Fitting a Minibinder to a Shikimate Dehydrogenase Domain

A protein surface that mixes oily and charged side chains poses a double problem. A binder has to cover the nonpolar parts while leaving the charges with either water or a suitable partner. The target here was such a surface, on a shikimate dehydrogenase substrate binding N-terminal domain-containing protein from Bacteria candidate phyla. All structures and binding effects below were computed rather than measured.

The target: MTRSRSNPDKLLFGILGSVPEASDVLASWNAYFRTHSIDASIDRYPCTEATIPERLSEMFHFDRRGYIVGLPLQKAIIRYLDRLDSSATEEGSVDTVLNDHGCLLGYFCNAHAAARRRIWLNAD

The starting binder, 65 residues long: MDPIFEVFLEELLERATSLKDLERKKRIMERFLEGRFSRSKNYEEYKKRFEELYEEQKKRFEEEQ

Co-folded model of the target and the binder:
Amino acid sequence: MTRSRSNPDKLLFGILGSVPEASDVLASWNAYFRTHSIDASIDRYPCTEATIPERLSEMFHFDRRGYIVGLPLQKAIIRYLDRLDSSATEEGSVDTVLNDHGCLLGYFCNAHAAARRRIWLNAD
Amino acid sequence: MDPIFEVFLEELLERATSLKDLERKKRIMERFLEGRFSRSKNYEEYKKRFEELYEEQKKRFEEEQ
Repeated sequence: MTRSRSNPDKLLFGILGSVPEASDVLASWNAYFRTHSIDASIDRYPCTEATIPERLSEMFHFDRRGYIVGLPLQKAIIRYLDRLDSSATEEGSVDTVLNDHGCLLGYFCNAHAAARRRIWLNAD
Repeated sequence: MDPIFEVFLEELLERATSLKDLERKKRIMERFLEGRFSRSKNYEEYKKRFEELYEEQKKRFEEEQ
């Protein structure tokens, strides 16, 4: 039996593995969502190189919109992505993933929240 | 065949380390197929390819015991 899809109106984000000050990053994003009346949340997901495929399977299953990728995973995740933005190819690393209707796009935002807001929340 | 499907087959099934690991990864692969390809007109082709590789890997581990 095919299970139901995630609510397409709620945006789901995650942090894969370790990032500096992860609790502050989560709090900042969730406050941003509240302040701008965006129906969204971001959570932490434990992840190692070996479990990247499992986290990406969950991204498809739950229709998660984006991931922040912890430093130890930023090179290893590249082989699972459909396309890389020039920022990621130039850096040789991906710290930000967008799930664009099942197409996985990789970016290197250098942890800048403004860049991630543009990618995840402002499609133009 | 979608290149991403091939990457997941490799990482999950071809690189499984034991029968127990293979069975866990089988479930992850099933979730991936359902989430990414269940609406594809090629879904049955992807599913068949997955099942064939799974049975090959299962047989390999059973023969090693």

Each step mutated the parent, meaning the best design so far, and was judged against it.

Step 1. The short version for S38G: likely much better binding. The starting design had no reliable placement on the target, and this variant became the parent. G38, in a binder loop, made no lasting contact, so contacts did not explain the gain. Glycine may have allowed a loop shape that serine resisted.

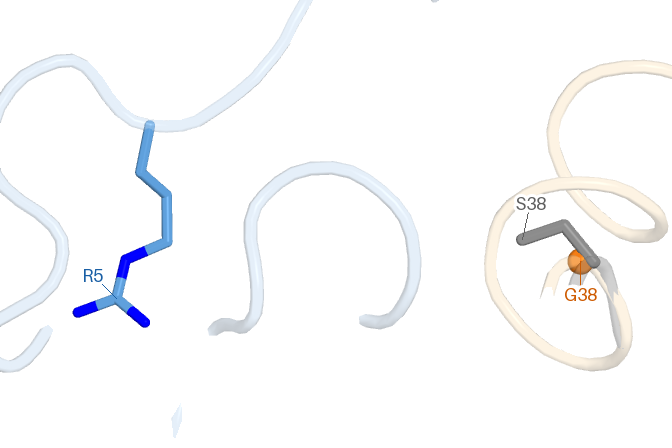
S38G and the target's R5, with the old side chain in gray, the new in orange and target residues in blue. In every panel, a dashed line is a polar contact in that particular model; a bond that most other predictions lack is treated as absent in the text.

Step 2. With I28V, predicted binding stayed about level with the parent. Both side chains, on the binder's second helix, rested against the target's E54. The extra carbon of isoleucine seemed dispensable in this setting, and the parent stayed.

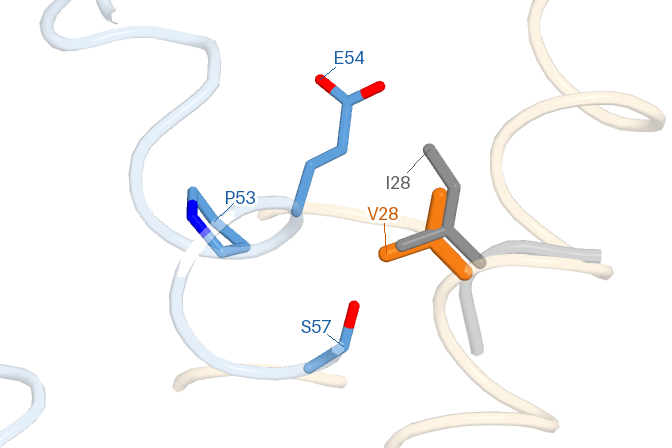
I28V with the target's P53, E54 and S57.

Step 3. Computed for E11D/T17K/R31F: weaker binding. On the first helix, D11 kept the salt bridge to the target's R79 and hydrogen-bonded to its Y80, but no longer lay against R79. F31 still touched the target's S57 and H61 but lost arginine's salt bridge to E58, while the binder's F32 gained contact with S57. Loop position 17 stayed out of contact. No single mutation could be blamed.

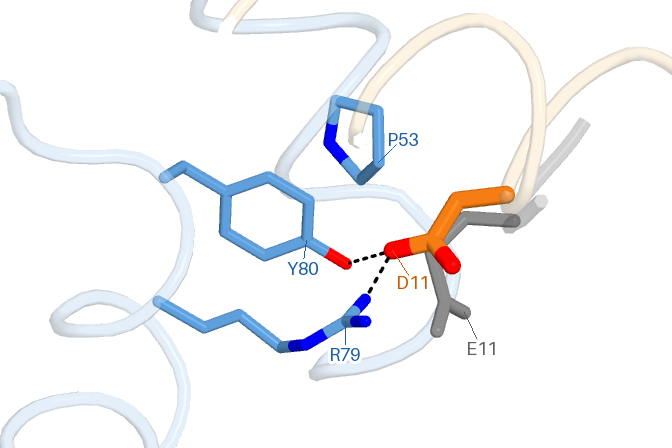
E11D with the target's P53, R79 and Y80.

Step 4. By the model's reckoning, R36M made a far weaker binder than the parent. From the second helix, R36 had leaned on the target's F60, formed a salt bridge with D82 and hydrogen-bonded to the backbone of G102. Methionine can mimic arginine's greasy stem but not its charged tip, which probably explains why the variant found no dependable fit.

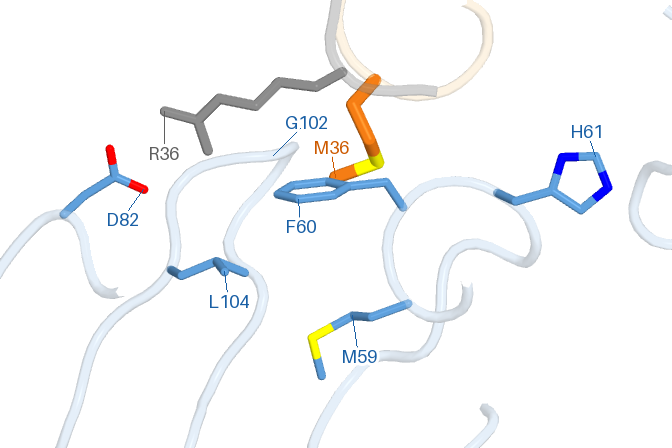
R36M laid onto the parent's pose, with the target's M59, F60, H61, D82, G102 and L104.

Step 5. Next came D2N/R24F/I28V, which greatly diminished predicted binding and left the binder's position uncertain. N2 removed a negative charge near the target's D82, seemingly a help, and V28 had been tolerated on this parent. That made the loss of the salt bridge from the binder's R24 to the target's E54 a reasonable suspect, though an untested one.

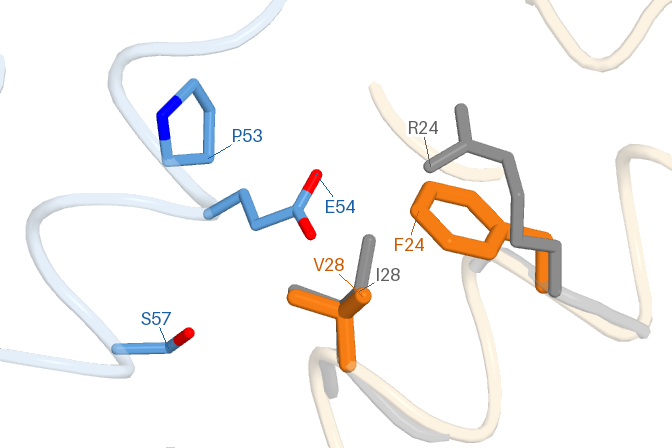
I28V and R24F laid onto the parent's pose, with the target's P53, E54 and S57.

Step 6. Relative to the parent, R15E was predicted to strongly disfavor complex formation. R15, on the first helix, had sat near the target's R79, so reversing its charge might have turned repulsion into attraction. Instead, no convincing complex emerged, a result the contacts did not explain.

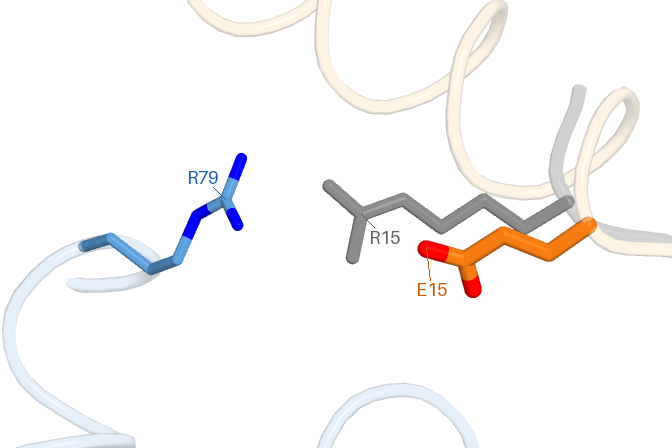
R15E laid onto the parent's pose, with the target's R79.

Step 7. The short version for I28V/E34Y/R36M: likely much worse binding. The variant had no settled placement. The binder's E34 had made no lasting contact, and V28 alone had changed little. Giving up R36's links to the target's D82 and G102 was probably enough, as in step 4.

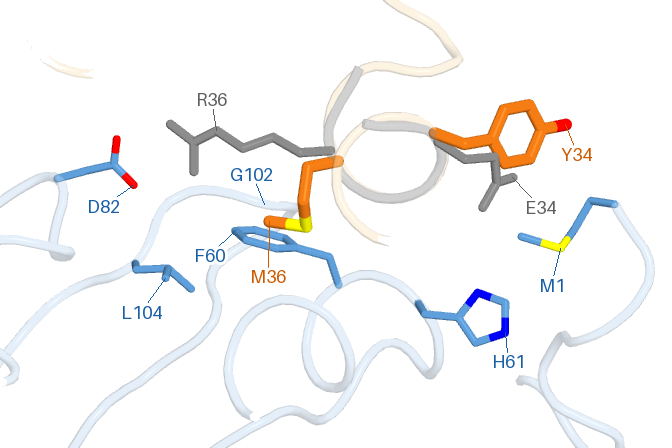
R36M and E34Y laid onto the parent's pose, with the target's M1, F60, H61, D82, G102 and L104.

Step 8. With E11Q, predicted binding deteriorated sharply. The binder's E11 had lain against the target's R79 and Y80 and paired with the charge of R79. Glutamine is nearly the same shape but neutral, so the loss of a clear binding mode pointed to the charge as important.

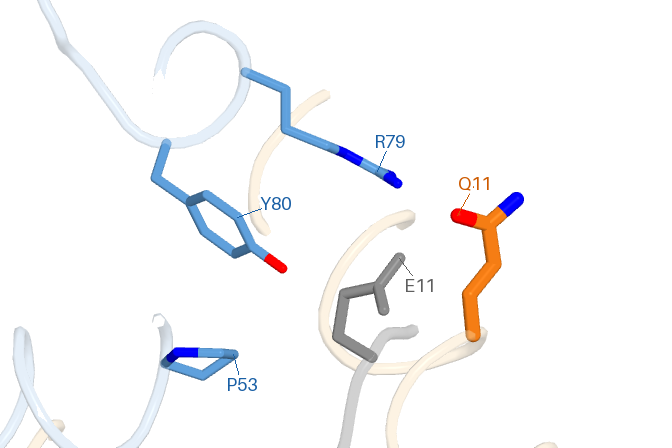
E11Q laid onto the parent's pose, with the target's P53, R79 and Y80.

Step 9. Computed for I4E/F8I/R15L: far weaker binding, with no trustworthy docking. On the first helix, I4 had touched the target's Y80, and F8 had spanned P53, L56 and Y80. Adding a charge and removing an aromatic ring plausibly spoiled this nonpolar patch. However, position 15 also lost its positive charge near the target's R79, and the effects could not be separated.

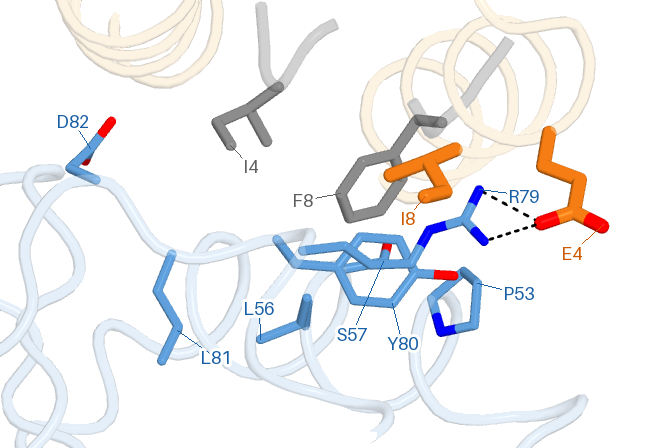
F8I and I4E with the target's P53, L56, S57, R79, Y80, L81 and D82.

Step 10. By the model's reckoning, R31I made a stronger binder than the parent. Isoleucine kept the second helix's contacts with the target's S57 and H61 while giving up the salt bridge to E58. A compact, less flexible side chain may have covered this spot at lower cost. The variant became the parent, carrying S38G/R31I.

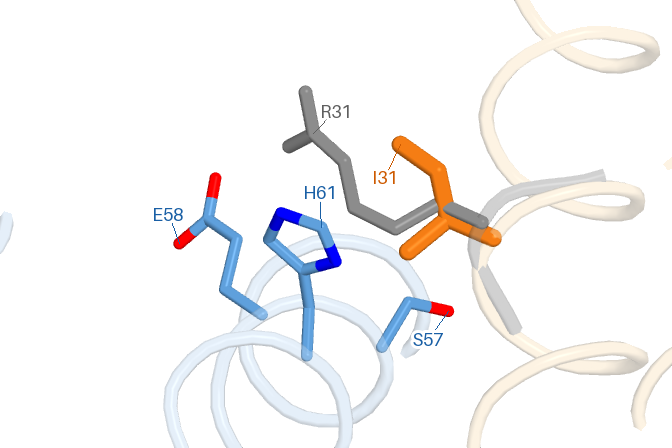
R31I with the target's S57, E58 and H61.

Step 11. Here I28V was examined on the new parent, and it greatly diminished predicted binding. I28 had been touching the target's E54 and making a backbone hydrogen bond to S57, whereas the valine variant could not be placed with confidence. Since the same mutation was neutral in step 2, its effect apparently depended on the surrounding sequence.

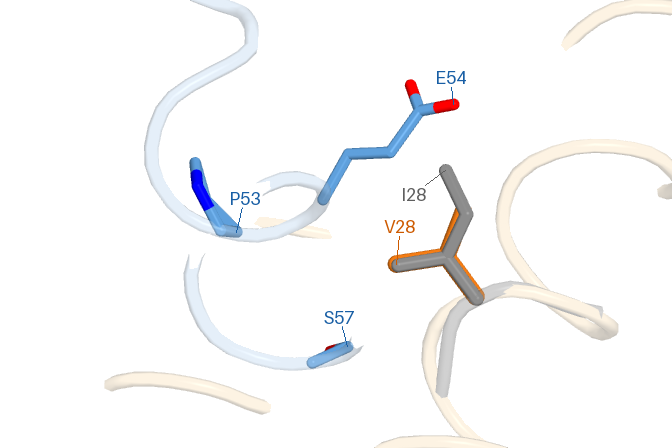
I28V laid onto the parent's pose, with the target's P53, E54 and S57.

Step 12. Relative to the parent, I4L seemed to disfavor the modelled complex. The binder's I4 had nestled against the target's Y80 and L81, and leucine kept Y80 but traded L81 for F60. The two residues are isomers, so the position of the branch probably mattered.

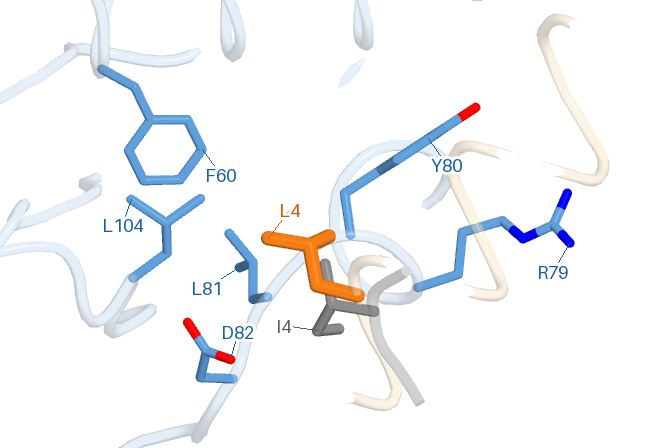
I4L with the target's F60, R79, Y80, L81, D82 and L104.

Step 13. The short version for F32W: likely worse binding. On the second helix, F32 had rested on the target's F60. Tryptophan kept that contact, reached S57 and added a backbone hydrogen bond to it. The extra contacts did not explain the decline, though the larger ring may have fitted awkwardly.

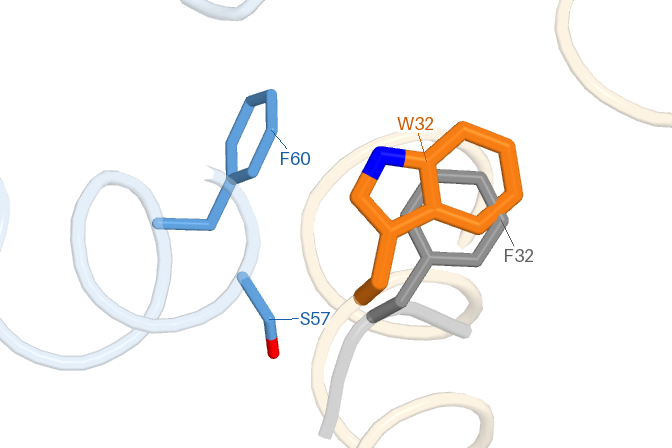
F32W with the target's S57 and F60.

Step 14. With L13I/I28V/I31R, predicted binding fell far below the parent, and the binder had no well-defined position. Its L13 had made no lasting contact, while the other mutations altered the face meeting the target's E54, S57 and H61. They reversed the gain of step 10 and repeated the costly change of step 11, but their shares of the loss were unclear.

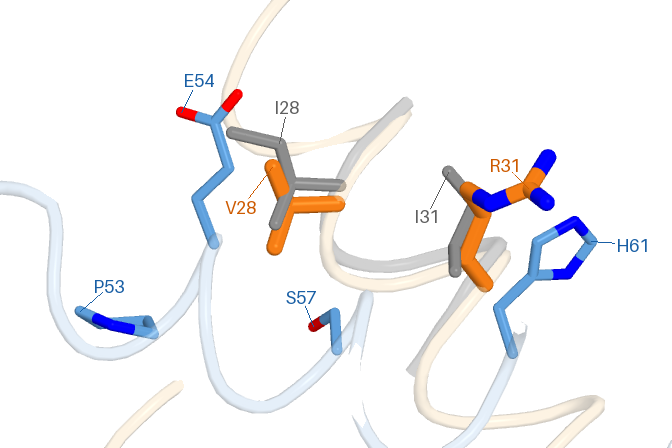
I28V and I31R laid onto the parent's pose, with the target's P53, E54, S57 and H61.

Step 15. Computed for P3R/R15K/I28V: tighter binding. P3, at the start of the first helix, had made no lasting contact, whereas R3 hydrogen-bonded to the target's backbone at R79 and L81. K15 kept a positive charge near R79, and V28 retained isoleucine's contacts with the target's E54 and S57. The new hydrogen bonds were a plausible source of the gain, but P3R was never tested alone. All three mutations entered the parent.

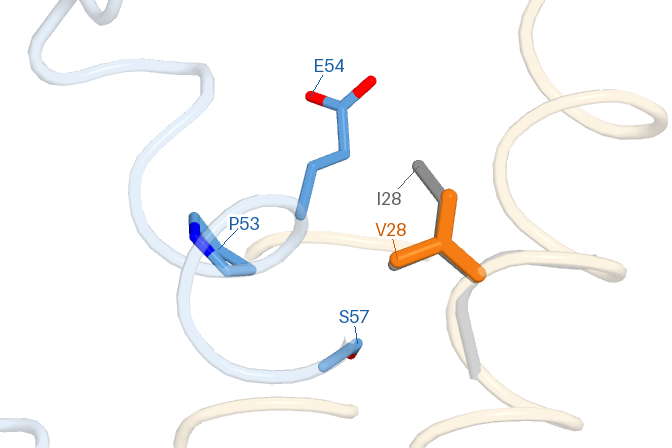
I28V with the target's P53, E54 and S57.

Step 16. By the model's reckoning, L13I/I31R/F61L bound about as well as the parent. Binder positions 13 and 61 stayed out of contact. R31 kept touching the target's S57 and H61 and regained the salt bridge to E58, while the binder's V28 lost its backbone hydrogen bond to S57. These changes may have offset each other, and the parent stayed.

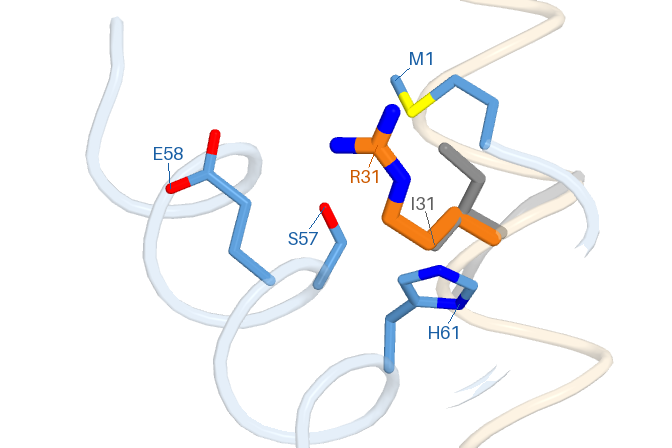
I31R with the target's M1, S57, E58 and H61.

Step 17. Here the mutation was M1E, and it diminished predicted binding. Neither residue at the binder's N-terminus held a contact with the target. The binder's D2 no longer sat near the like charge of the target's D82, which should if anything have helped, so the contacts left this result unexplained.

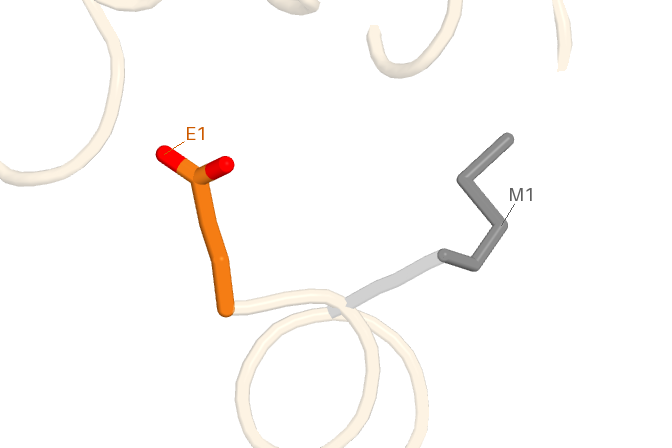
M1E, with the parent laid onto the variant's pose and no target residue close enough to draw.

The best design came from step 15 and carried P3R/R15K/I28V/R31I/S38G. It had a confidently modelled interface and was predicted to bind far better than the start.

Its sequence: MDRIFEVFLEELLEKATSLKDLERKKRVMEIFLEGRFGRSKNYEEYKKRFEELYEEQKKRFEEEQ

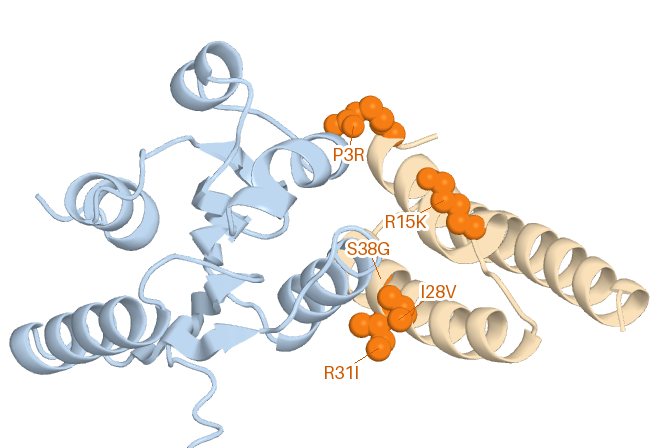
The final complex, with the target in pale blue, the binder in pale orange and side chains that differ from the start as orange spheres.

The predictions favored a binder that covered this site's nonpolar residues with two helices and paired the charges around them. On the first helix, I4, V7, F8 and L12 together covered the target's P53, L56, Y80 and L81, with isoleucine preferred to leucine at position 4. The acidic E10 and E11 paired with the target's R79, and R3 reached the nearby backbone. The best design also kept a positive residue at position 15, despite the like charge next to it.

On the second helix, the predictions favored arginine at 36 to engage the target's F60, D82 and G102, and phenylalanine at 32 against F60, followed by glycine in the loop at 38. The binder's R24 paired with the target's E54. Compact branched residues at 28 and 31 covered the target's E54, S57 and H61, although the preference at both positions varied with context.

The changes the predictions warned against most clearly were neutralizing binder positions 11 or 36 and making position 15 acidic. Tryptophan at 32 and glutamate at 1 carried smaller predicted costs.